The site on this target, prephenate dehydrogenase from Ferrimonas, posed a problem of mixed chemistry. Its largely helical surface set leucine, valine and phenylalanine side chains among glutamines and acidic residues, so a binder had to cover greasy patches without stranding polar groups away from water. The binder was a nanobody. All structures and binding effects described here were computed from models, not measured.

Target sequence: MSFDTVIEQYRQSLQVAYRQSVDADALLDSLQQDGKGQFNAIFRDDAGFTTQASRFVPYVQELAEGLSQFEAEPNAEALPQMVQQLELVLSTLAQLRQQLKG

Starting nanobody: EVQLVESGGGLVQPGGSLRLSCAASGFTRPPSLMGWFRQAPGQEREFVALILSIFGLTDYSDSARGRFTISRDNAKNTVYLQMNSLKPEDTGVYFCAAVPSLSLLTSLTEWYWGQGTQVTVSS

Structure prediction before any mutation:
């Protein structure tokens, strides 16, 4: 079937993103509890997410739903948004981990 | 601005090979997604091959799998499609396509397209 490799790697990457998001969200909870400010939505509206949240897990859940829809009806027109959003989530999680561990 | 320029098309006999090239320019960061699509006369543009930068992955349509190989040379900002065991049904215009990387300061984009290069497989 077309896109089988993309689907499998996307799924594996979502599993990684979910685990990293749980850790990142716990750190953000700790920072908010320590009075280190209030958090706006992680991503802007023009990033294409319908979710607006100050934590990562809800965004990863939206991507997982998008993958399920893609599996049901694979099409190349959906790939730009799916890939761009996943890359944004993963890179943002990586940047956050770097800053908070310093 | 973003430009994709294909080359390497031509006339080839069935069973032959061609290598297509796509030179990309105007991207401030390496594209997240690059690929090849093709269009035969009177048909819709169809997916042939993809390369996803974030995974180092490739994927192929059923008709291309096993015969075509997509690859990328980041130093040259160039994507290739090696086409082997060509068949008459591979005839069409081959388009390079790309999507830039998304950042917190940028908006989603659609596919960027090249002008196309003609591939004709005929005796």
């Amino acid at each position: 079937m077309s896109f089988d490799t993309v689907i499998e790697q996307y799924r594996q990457s979502l599993q990684v993103a979910y685990r990293q998001s749980v850790d990142a969200d716990a750190l953000l909870d700790s920072l908010q509890q320590d009075g280190k400010g209030q958090f706006n939505a992680i991503f802007r509206d023009d990033a294409g997410f319908t979710t607006q949240a100050s934590r990562f897990v809800p965004y990863v859940q939206e991507l997982a739903e998008g993958l399920s829809q893609f599996e049901a009806e694979p099409n190349a027109e959906a790939l730009p948004q799916m890939v761009q959003q996943l890359e944004l989530v993963l890179s943002t999680l990586a940047q956050l981990r770097q800053q908070l561990k310093g | 601005e973003v430009q994709l320029v294909e080359s390497g098309g031509g006339l080839v006999q069935p069973g032959g090979s061609l290598r297509l090239s796509c030179a990309a320019s105007g991207f401030t960061r390496p594209p997240s997604l690059m690929g090849w699509f093709r269009q035969a006369p009177g048909q819709e543009r169809e997916f042939v091959a993809l390369i996803l930068s974030i995974f180092g992955l490739t994927d192929y349509s059923d008709s291309a799998r096993g015969r075509f190989t997509i690859s990328r040379d980041n130093a040259k900002n160039t994507v290739y499609l090696q086409m082997n065991s060509l068949k008459p049904e591979d005839t069409g215009v081959y388009f390079c396509a790309a999507v830039p990387s998304l950042s917190l300061l940028t908006s989603l984009t659609e596919w960027y397209w090249g002008q196309g290069t003609q591939v004709t497989v005929s005796s």

Numbering runs sequentially along each chain, not by an antibody scheme. At the start, the binder's CDR2 loop and nearby framework covered the target's N-terminal region around Phe3 and Val6, while CDR1 and CDR3 met the target helix carrying Pro80, Gln84 and Glu87. All mutations were in the binder. Each mutant was made from, and compared with, the best design so far, called the reference.

## Mutant 1: positions 32, 58 and 107

With Ser32→Lys, Thr58→Val and Ser107→Lys, the binder was predicted to bind less strongly. In the reference, Ser32 hydrogen-bonded to target Glu87, Ser107 rested against target Asp46, and Thr58 only grazed target Thr5. Lysines near two acids might have formed salt bridges, but the mutant had no reliable pose, and no single mutation could be blamed.

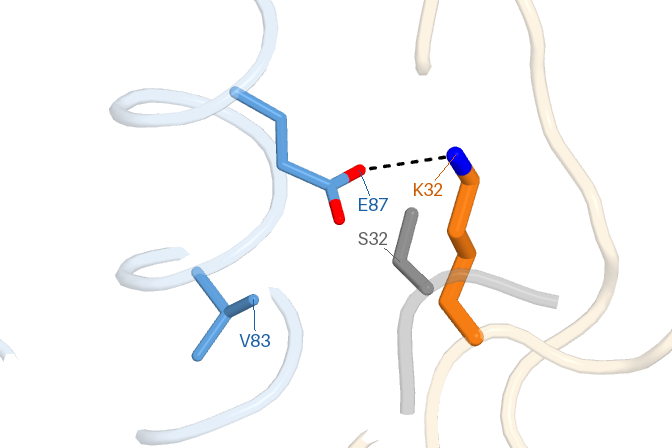
Ser32→Lys near target Val83 and Glu87, with the old side chain gray, the new one orange and target residues blue. Dashes in these pictures mark polar contacts in a single prediction; the discussion ignores those that don't recur across predictions.

## Mutant 2: position 106

Under Thr106→Arg, the predicted affinity moved downward. Binder Thr106 had only brushed target Asp46, and the arginine mutant could not be placed with confidence. So marginal a contact did not explain the loss.

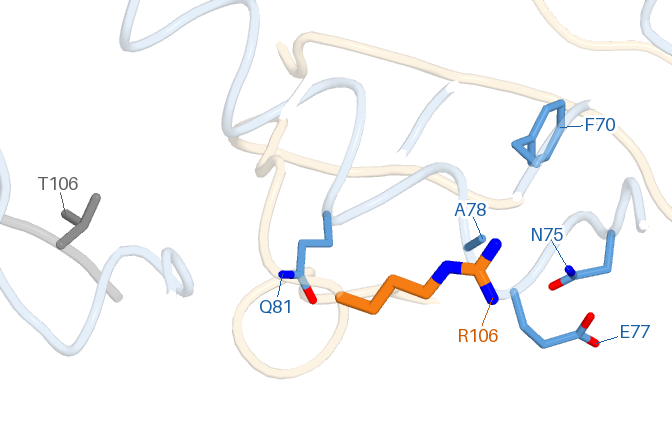
Thr106→Arg, laid onto the reference pose, with target Phe70, Asn75, Glu77 and Gln81.

## Mutant 3: position 108

According to the model, Leu108→Asn likely diminished binding. The leucine had lain against target Ala47, Gly48, Gln81 and Gln84, with a backbone-to-backbone hydrogen bond to target Asp46. No dependable pose emerged, but a polar amide was probably a poor replacement for that hydrocarbon packing.

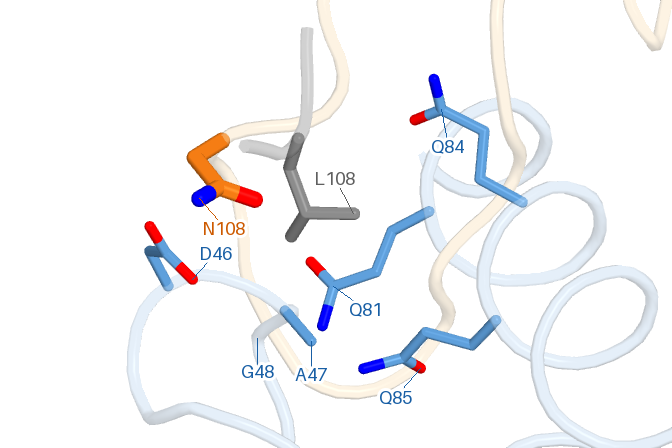
Leu108→Asn, laid onto the reference pose, with target Asp46, Ala47, Gly48, Gln81 and Gln84.

## Mutant 4: position 110

Given Glu110→Tyr, the binder was expected to hold the target less strongly. The glutamate had made no steady contact with the target, and the mutant's placement was uncertain, so the contacts offered no explanation.

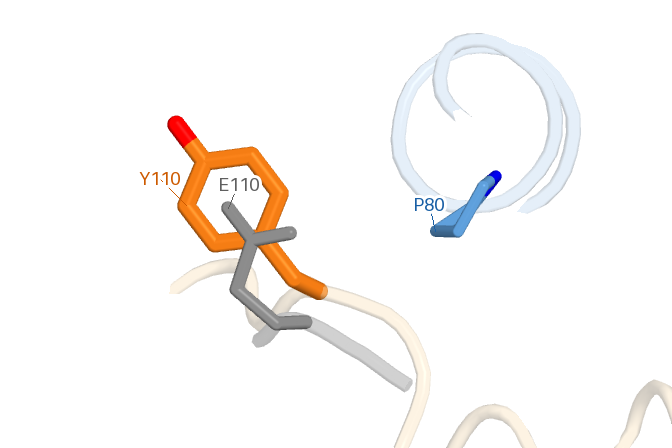
Glu110→Tyr with target Pro80.

## Mutant 5: positions 99, 102 and 108

Under Val99→Ile, Leu102→Phe and Leu108→Ile, the computed affinity fell. All three original residues had pressed against target Gln84, with Val99 also meeting target Pro80 and Leu102 target Leu88. The replacements stayed hydrophobic yet gave no trustworthy pose, suggesting that size or branching mattered somewhere in this cluster.

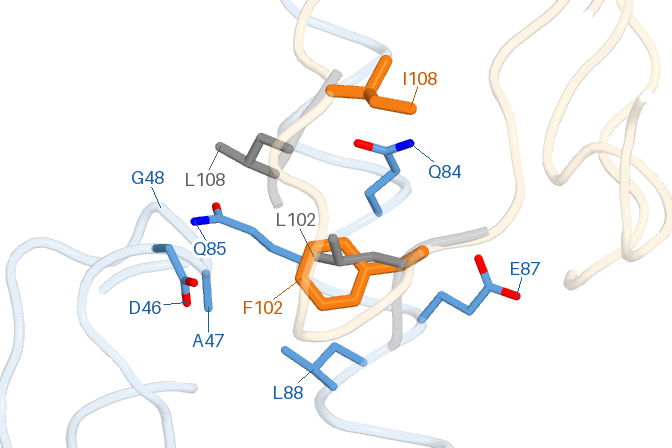
Leu102→Phe and Leu108→Ile near target Asp46, Ala47, Gln84 and Leu88.

## Mutant 6: position 104

The model indicated that Leu104→Arg likely weakened binding. The leucine had sat against target Phe43 and Leu88. That nonpolar patch presumably offered little compensation for stripping water from a charged group, although no reliable pose was available to confirm it.

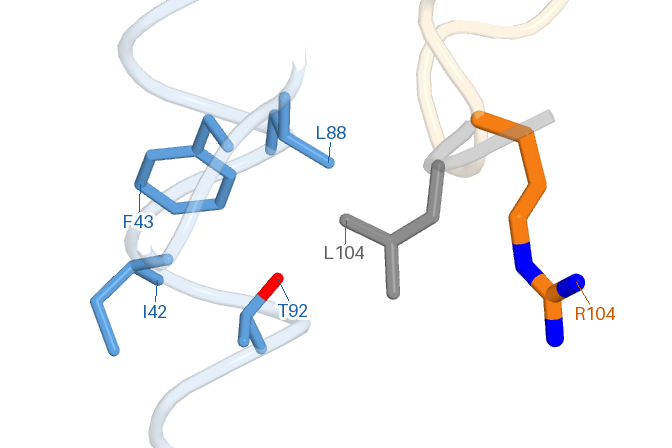
Leu104→Arg near target Ile42, Phe43, Leu88 and Thr92.

## Mutant 7: position 105

With Leu105→Gly, the binder was predicted to bind far more strongly, and this mutant became the reference. Leucine and glycine alike only skimmed target Arg44, so direct contact did not account for the gain. Glycine may have let CDR3 adopt a more favorable backbone shape, or removed a greasy side chain that had little to cover.

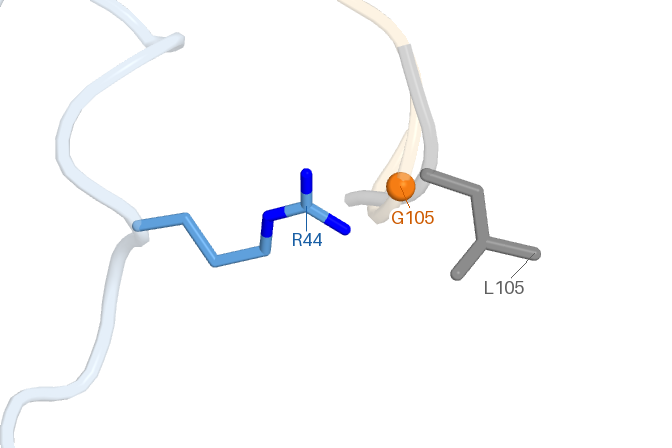
Leu105→Gly beside target Arg44.

## Mutant 8: positions 50, 54 and 105

Under Leu50→Thr, Ile54→Tyr and Gly105→Met, the modelled affinity dropped sharply. Binder Leu50 had lightly touched target Phe3, Val6 and Leu79, and Ile54 had leaned on target Glu87. The mutant had no convincing pose. Giving up the newly gained glycine was a plausible cause, but could not be separated from the two CDR2 mutations.

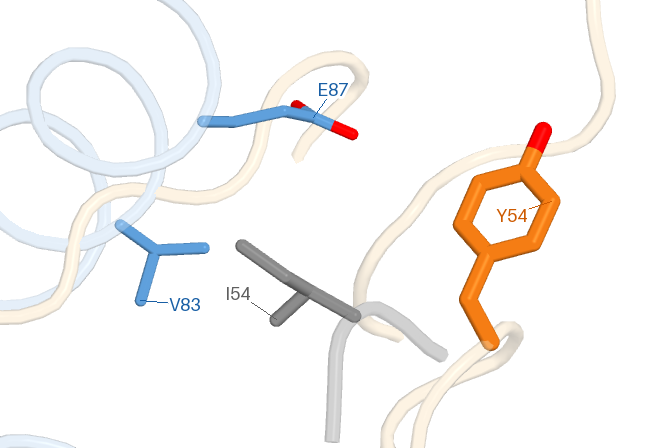
Ile54→Tyr, laid onto the reference pose, with target Val83 and Glu87.

## Mutant 9: positions 99, 108 and 111

By the model's account, Val99→Ala, Leu108→Asn and Trp111→Phe likely diminished binding greatly. Binder Val99 and Leu108 had flanked target Gln84, while Trp111 had covered target Leu79 and Pro80 and hydrogen-bonded to the backbone of target Ala76. Phenylalanine lacks that donor, alanine offers less surface, and the asparagine had already fared badly alone. With no secure pose, any of the three could have contributed.

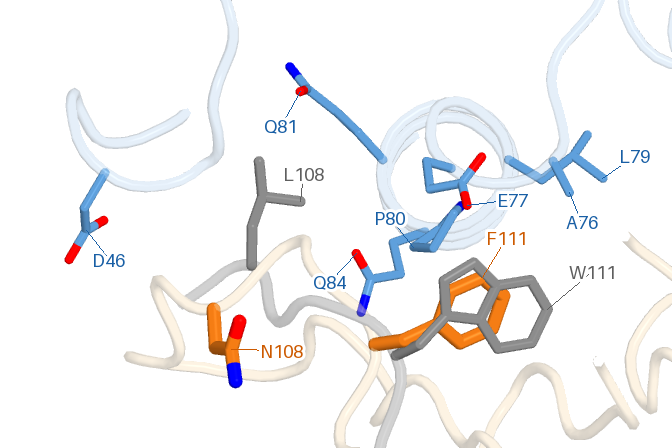
Leu108→Asn and Trp111→Phe near target Asp46, Ala76, Pro80 and Gln84.

## Mutant 10: position 59

Carrying Asp59→Trp, the binder was predicted to bind far less strongly. The aspartate had hydrogen-bonded to the backbone of target Phe3, Asp4, Thr5 and Val6, where a helix begins. A helix's first turn exposes unpaired NH groups, which a carboxylate caps well. Bulky tryptophan cannot do that job, which probably explained why no reliable pose remained.

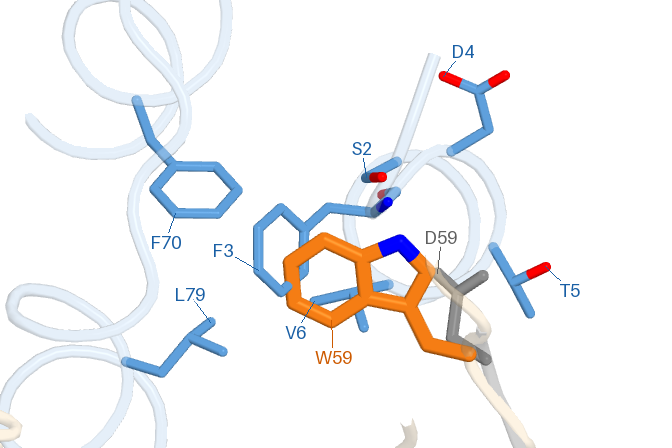
Asp59→Trp, laid onto the reference pose, with target Ser2 through Val6.

## Mutant 11: positions 58, 104 and 110

Under Thr58→Ser, Leu104→Phe and Glu110→Arg, the predicted affinity declined. Binder positions 58 and 110 stayed on the fringe, while Phe104 kept target Leu88 but lost target Phe43. Elsewhere, binder Asp59 lost its hydrogen bond to the backbone of target Phe3, and binder Leu108 lost its backbone bond to target Asp46 and its contact with target Gly48. The larger ring may have nudged CDR3, but it was never tested alone.

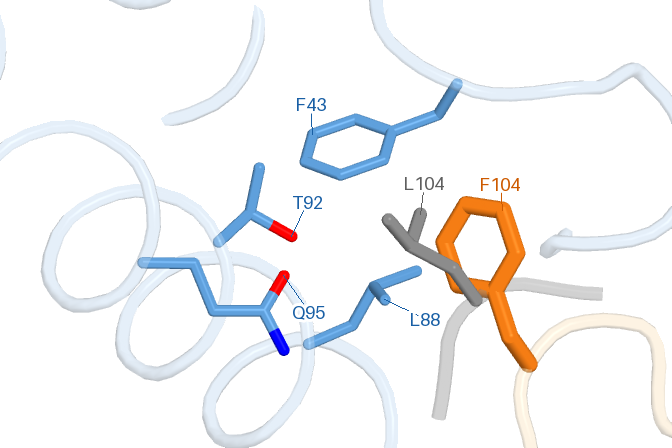
Leu104→Phe near target Phe43, Leu88, Thr92 and Gln95.

## Mutant 12: position 109

According to the model, Thr109→Gly likely enhanced binding, and it joined Gly105 in the reference. The threonine had hydrogen-bonded to target Gln84 through both side chain and backbone, and glycine kept only the backbone bond. Meanwhile binder Leu50 and Leu57 settled onto target Val6, and binder Leu52 moved from there to target Val83. Binder Leu33 and Phe55 eased off target Leu79 and Tyr10, respectively. This reseating may have outweighed the lost hydroxyl bond.

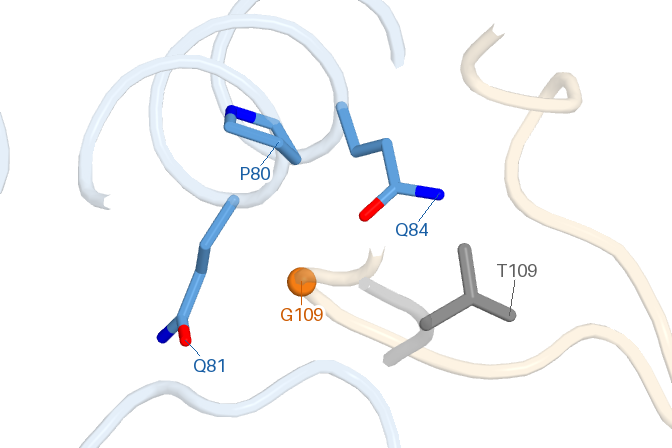
Thr109→Gly, with the old binder laid onto the new pose, near target Pro80, Gln81 and Gln84.

## Mutant 13: position 107

With Ser107→Val, the binder was expected to bind about as strongly, and the reference stood. The serine's backbone hydrogen bond to target Gln84 gave way to a glancing contact. In possible compensation, binder Leu108 closed against Gln84 and binder Arg65 hydrogen-bonded to the backbone of target Met1.

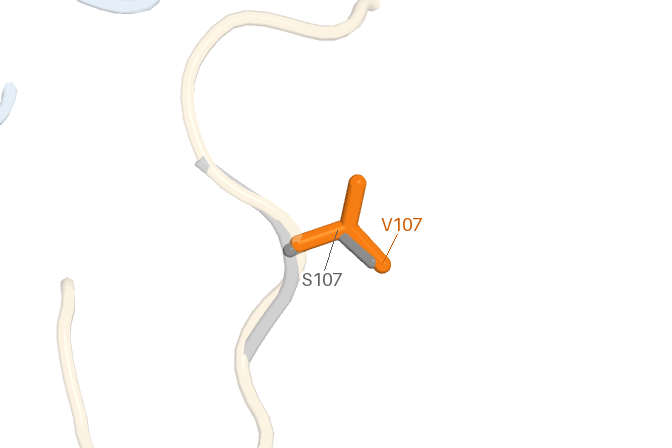
Ser107→Val, with no target residue near enough to draw.

## Mutant 14: position 106

Under Thr106→Arg, now made alongside both glycines, the computed affinity hardly moved, and the reference kept threonine. Neither side chain held a steady target contact. Changes elsewhere apparently balanced out: among them, binder Leu104 gained target Ala47, while binder Asp59 lost a hydrogen bond to target Thr5. The contrast with mutant 2 suggested that this mutation's cost depended on the surrounding loop.

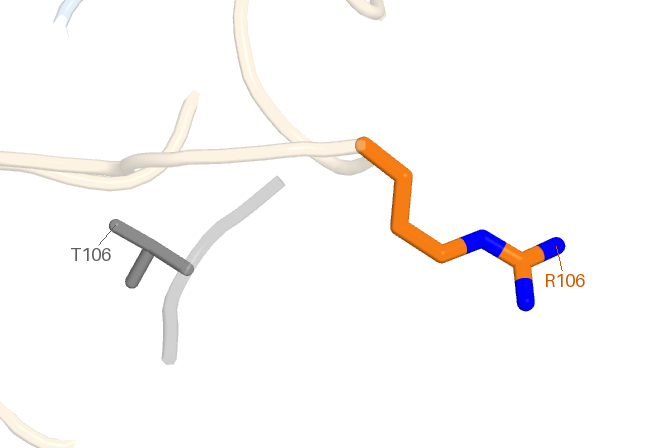
Thr106→Arg, with the old binder laid onto the new pose and no target residue near enough to draw.

## Mutant 15: positions 33, 57 and 111

The model indicated that Leu33→Ala, Leu57→Tyr and Trp111→Leu likely reduced binding. The pose shifted. Ala33 now met target Pro80, and Tyr57 lay on target Phe3, Val6 and Leu79 instead of Thr5, Val6 and Gln9. Leu111 kept neither the tryptophan's hydrogen bond to target Ala76 nor its contact with Pro80, and binder Phe47 and Leu50 came away from target Phe3. The new contacts apparently did not repay these losses, though no one mutation was isolated.

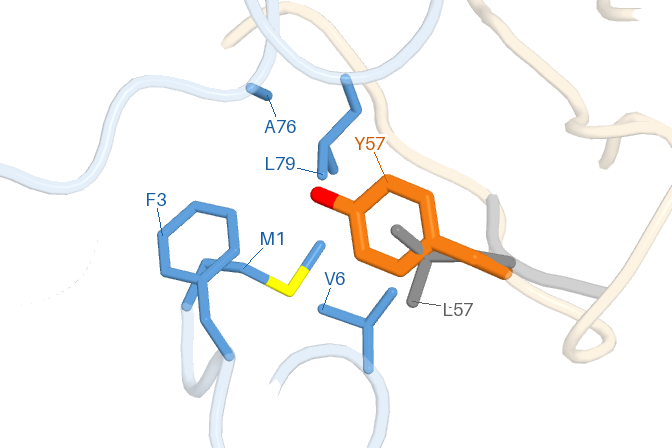
Leu57→Tyr, with the old binder laid onto the new pose, near target Phe3, Val6 and Leu79.

## Mutant 16: position 101

Given Ser101→Arg, the binder was predicted to bind about as strongly, and the mutation was not kept. Where serine had scarcely reached target Glu87, arginine lay against it and formed a salt bridge. However, binder Leu57 lost its packing against target Val6, and binder Asp59 a hydrogen bond to target Thr5. Those losses, or the cost of desolvating two charges, may have cancelled the benefit.

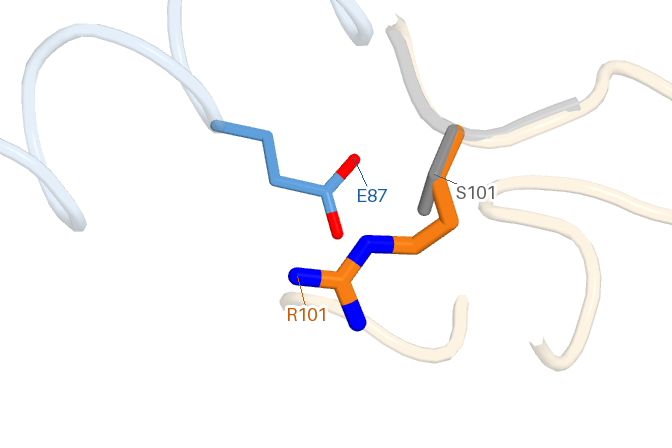
Ser101→Arg beside target Glu87.

## Mutant 17: position 99

Under Val99→Gln, the predicted affinity fell steeply. The valine had fitted against target Pro80 and Gln84, and the glutamine mutant could not be placed reliably. The spot probably suited a compact nonpolar group of valine's size, a reading consistent with the earlier combinations containing isoleucine or alanine there.

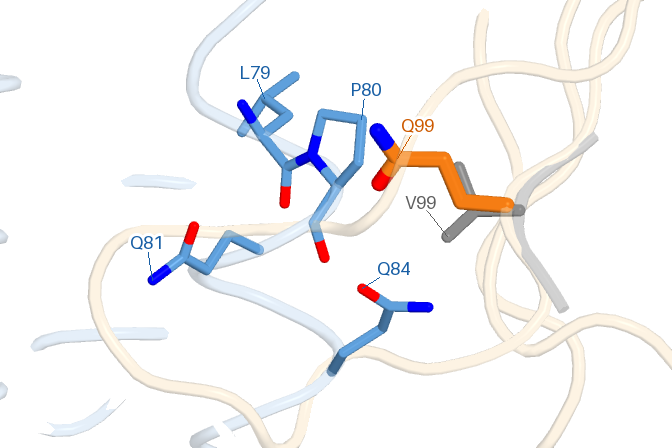
Val99→Gln, laid onto the reference pose, with target Leu79, Pro80, Gln81 and Gln84.

## Mutant 18: position 109

By the model's account, Gly109→Lys likely diminished binding. Lysine retained the backbone hydrogen bond to target Gln84, but binder Ser107 lost its own, and binder Leu50 drew back from target Val6. Renewed contacts from binder Ser107 and Leu108 to target Asp46 did not make up the difference. Since glycine outranked both threonine and lysine, the loop probably seated better without a side chain here.

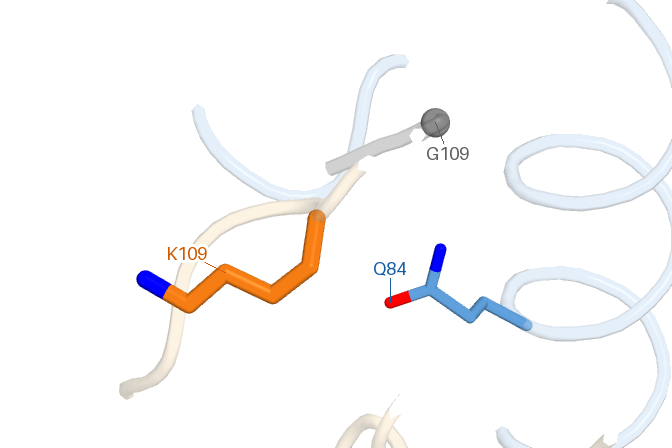
Gly109→Lys, with the old binder laid onto the new pose, beside target Gln84.

## Mutant 19: positions 33, 54 and 106

With Leu33→Ile, Ile54→Leu and Thr106→Arg, the binder was predicted to bind more strongly, and all three were kept. Ile33 nestled against target Leu79 and Val83, which leucine had only grazed. Leu54 loosened the isoleucine's contacts with target Glu87 and Leu90, and Arg106 made no steady contact. Closer packing at position 33 was a plausible contributor, but the gain could be assigned only to the trio.

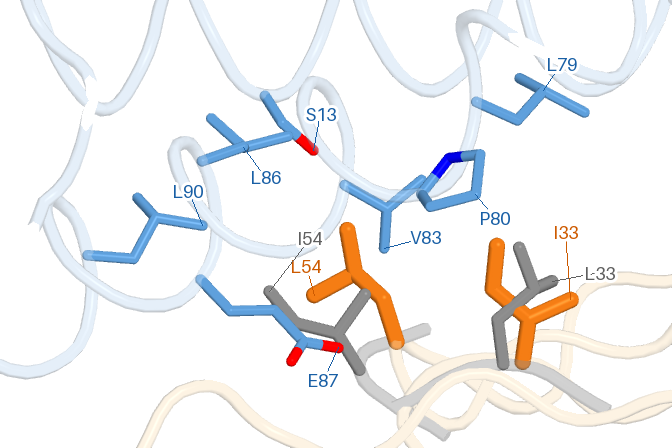
Ile54→Leu and Leu33→Ile near target Ser13, Leu79, Val83, Leu86, Glu87 and Leu90.

## The resulting design

The best design overall was mutant 19, which combined Leu33→Ile, Ile54→Leu, Leu105→Gly, Thr106→Arg and Thr109→Gly. It was predicted to bind far better than the start, with a confidently modelled interface.

Final nanobody: EVQLVESGGGLVQPGGSLRLSCAASGFTRPPSIMGWFRQAPGQEREFVALILSLFGLTDYSDSARGRFTISRDNAKNTVYLQMNSLKPEDTGVYFCAAVPSLSLGRSLGEWYWGQGTQVTVSS

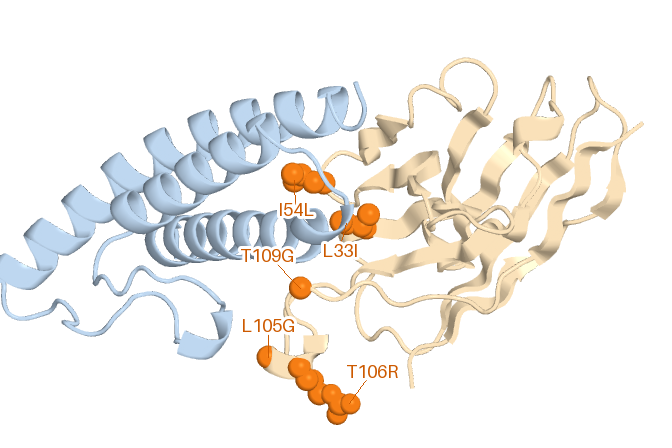
The final complex, with the target pale blue, the binder pale orange and side chains that differ from the start as orange spheres.

At the target's N-terminus, the predictions favored a small hydrogen-bond acceptor, binder Asp59, capping the helix, with hydrophobic binder Phe47, Leu50 and Leu57 covering target Phe3 and Val6. Along the other helix they favored closely fitted nonpolar groups: binder Ile33 and Leu52 at target Val83, compact Val99 at target Pro80, Leu102 at target Leu88, and Leu108 between target Ala47 and Gln81. Binder Trp111 supplied both a broad ring and a donor for the backbone of target Ala76.

The target's polar groups were met by hydrogen bonds, Glu87 by binder Ser32 and Gln84 by the backbone of binder Pro100, Ser107 and Gly109. Glycine was preferred at binder positions 105 and 109. The predictions disfavored bulk at binder position 59, polar amides at 99 or 108, and arginine at 104, and they gave no net reward for an added salt bridge to target Glu87.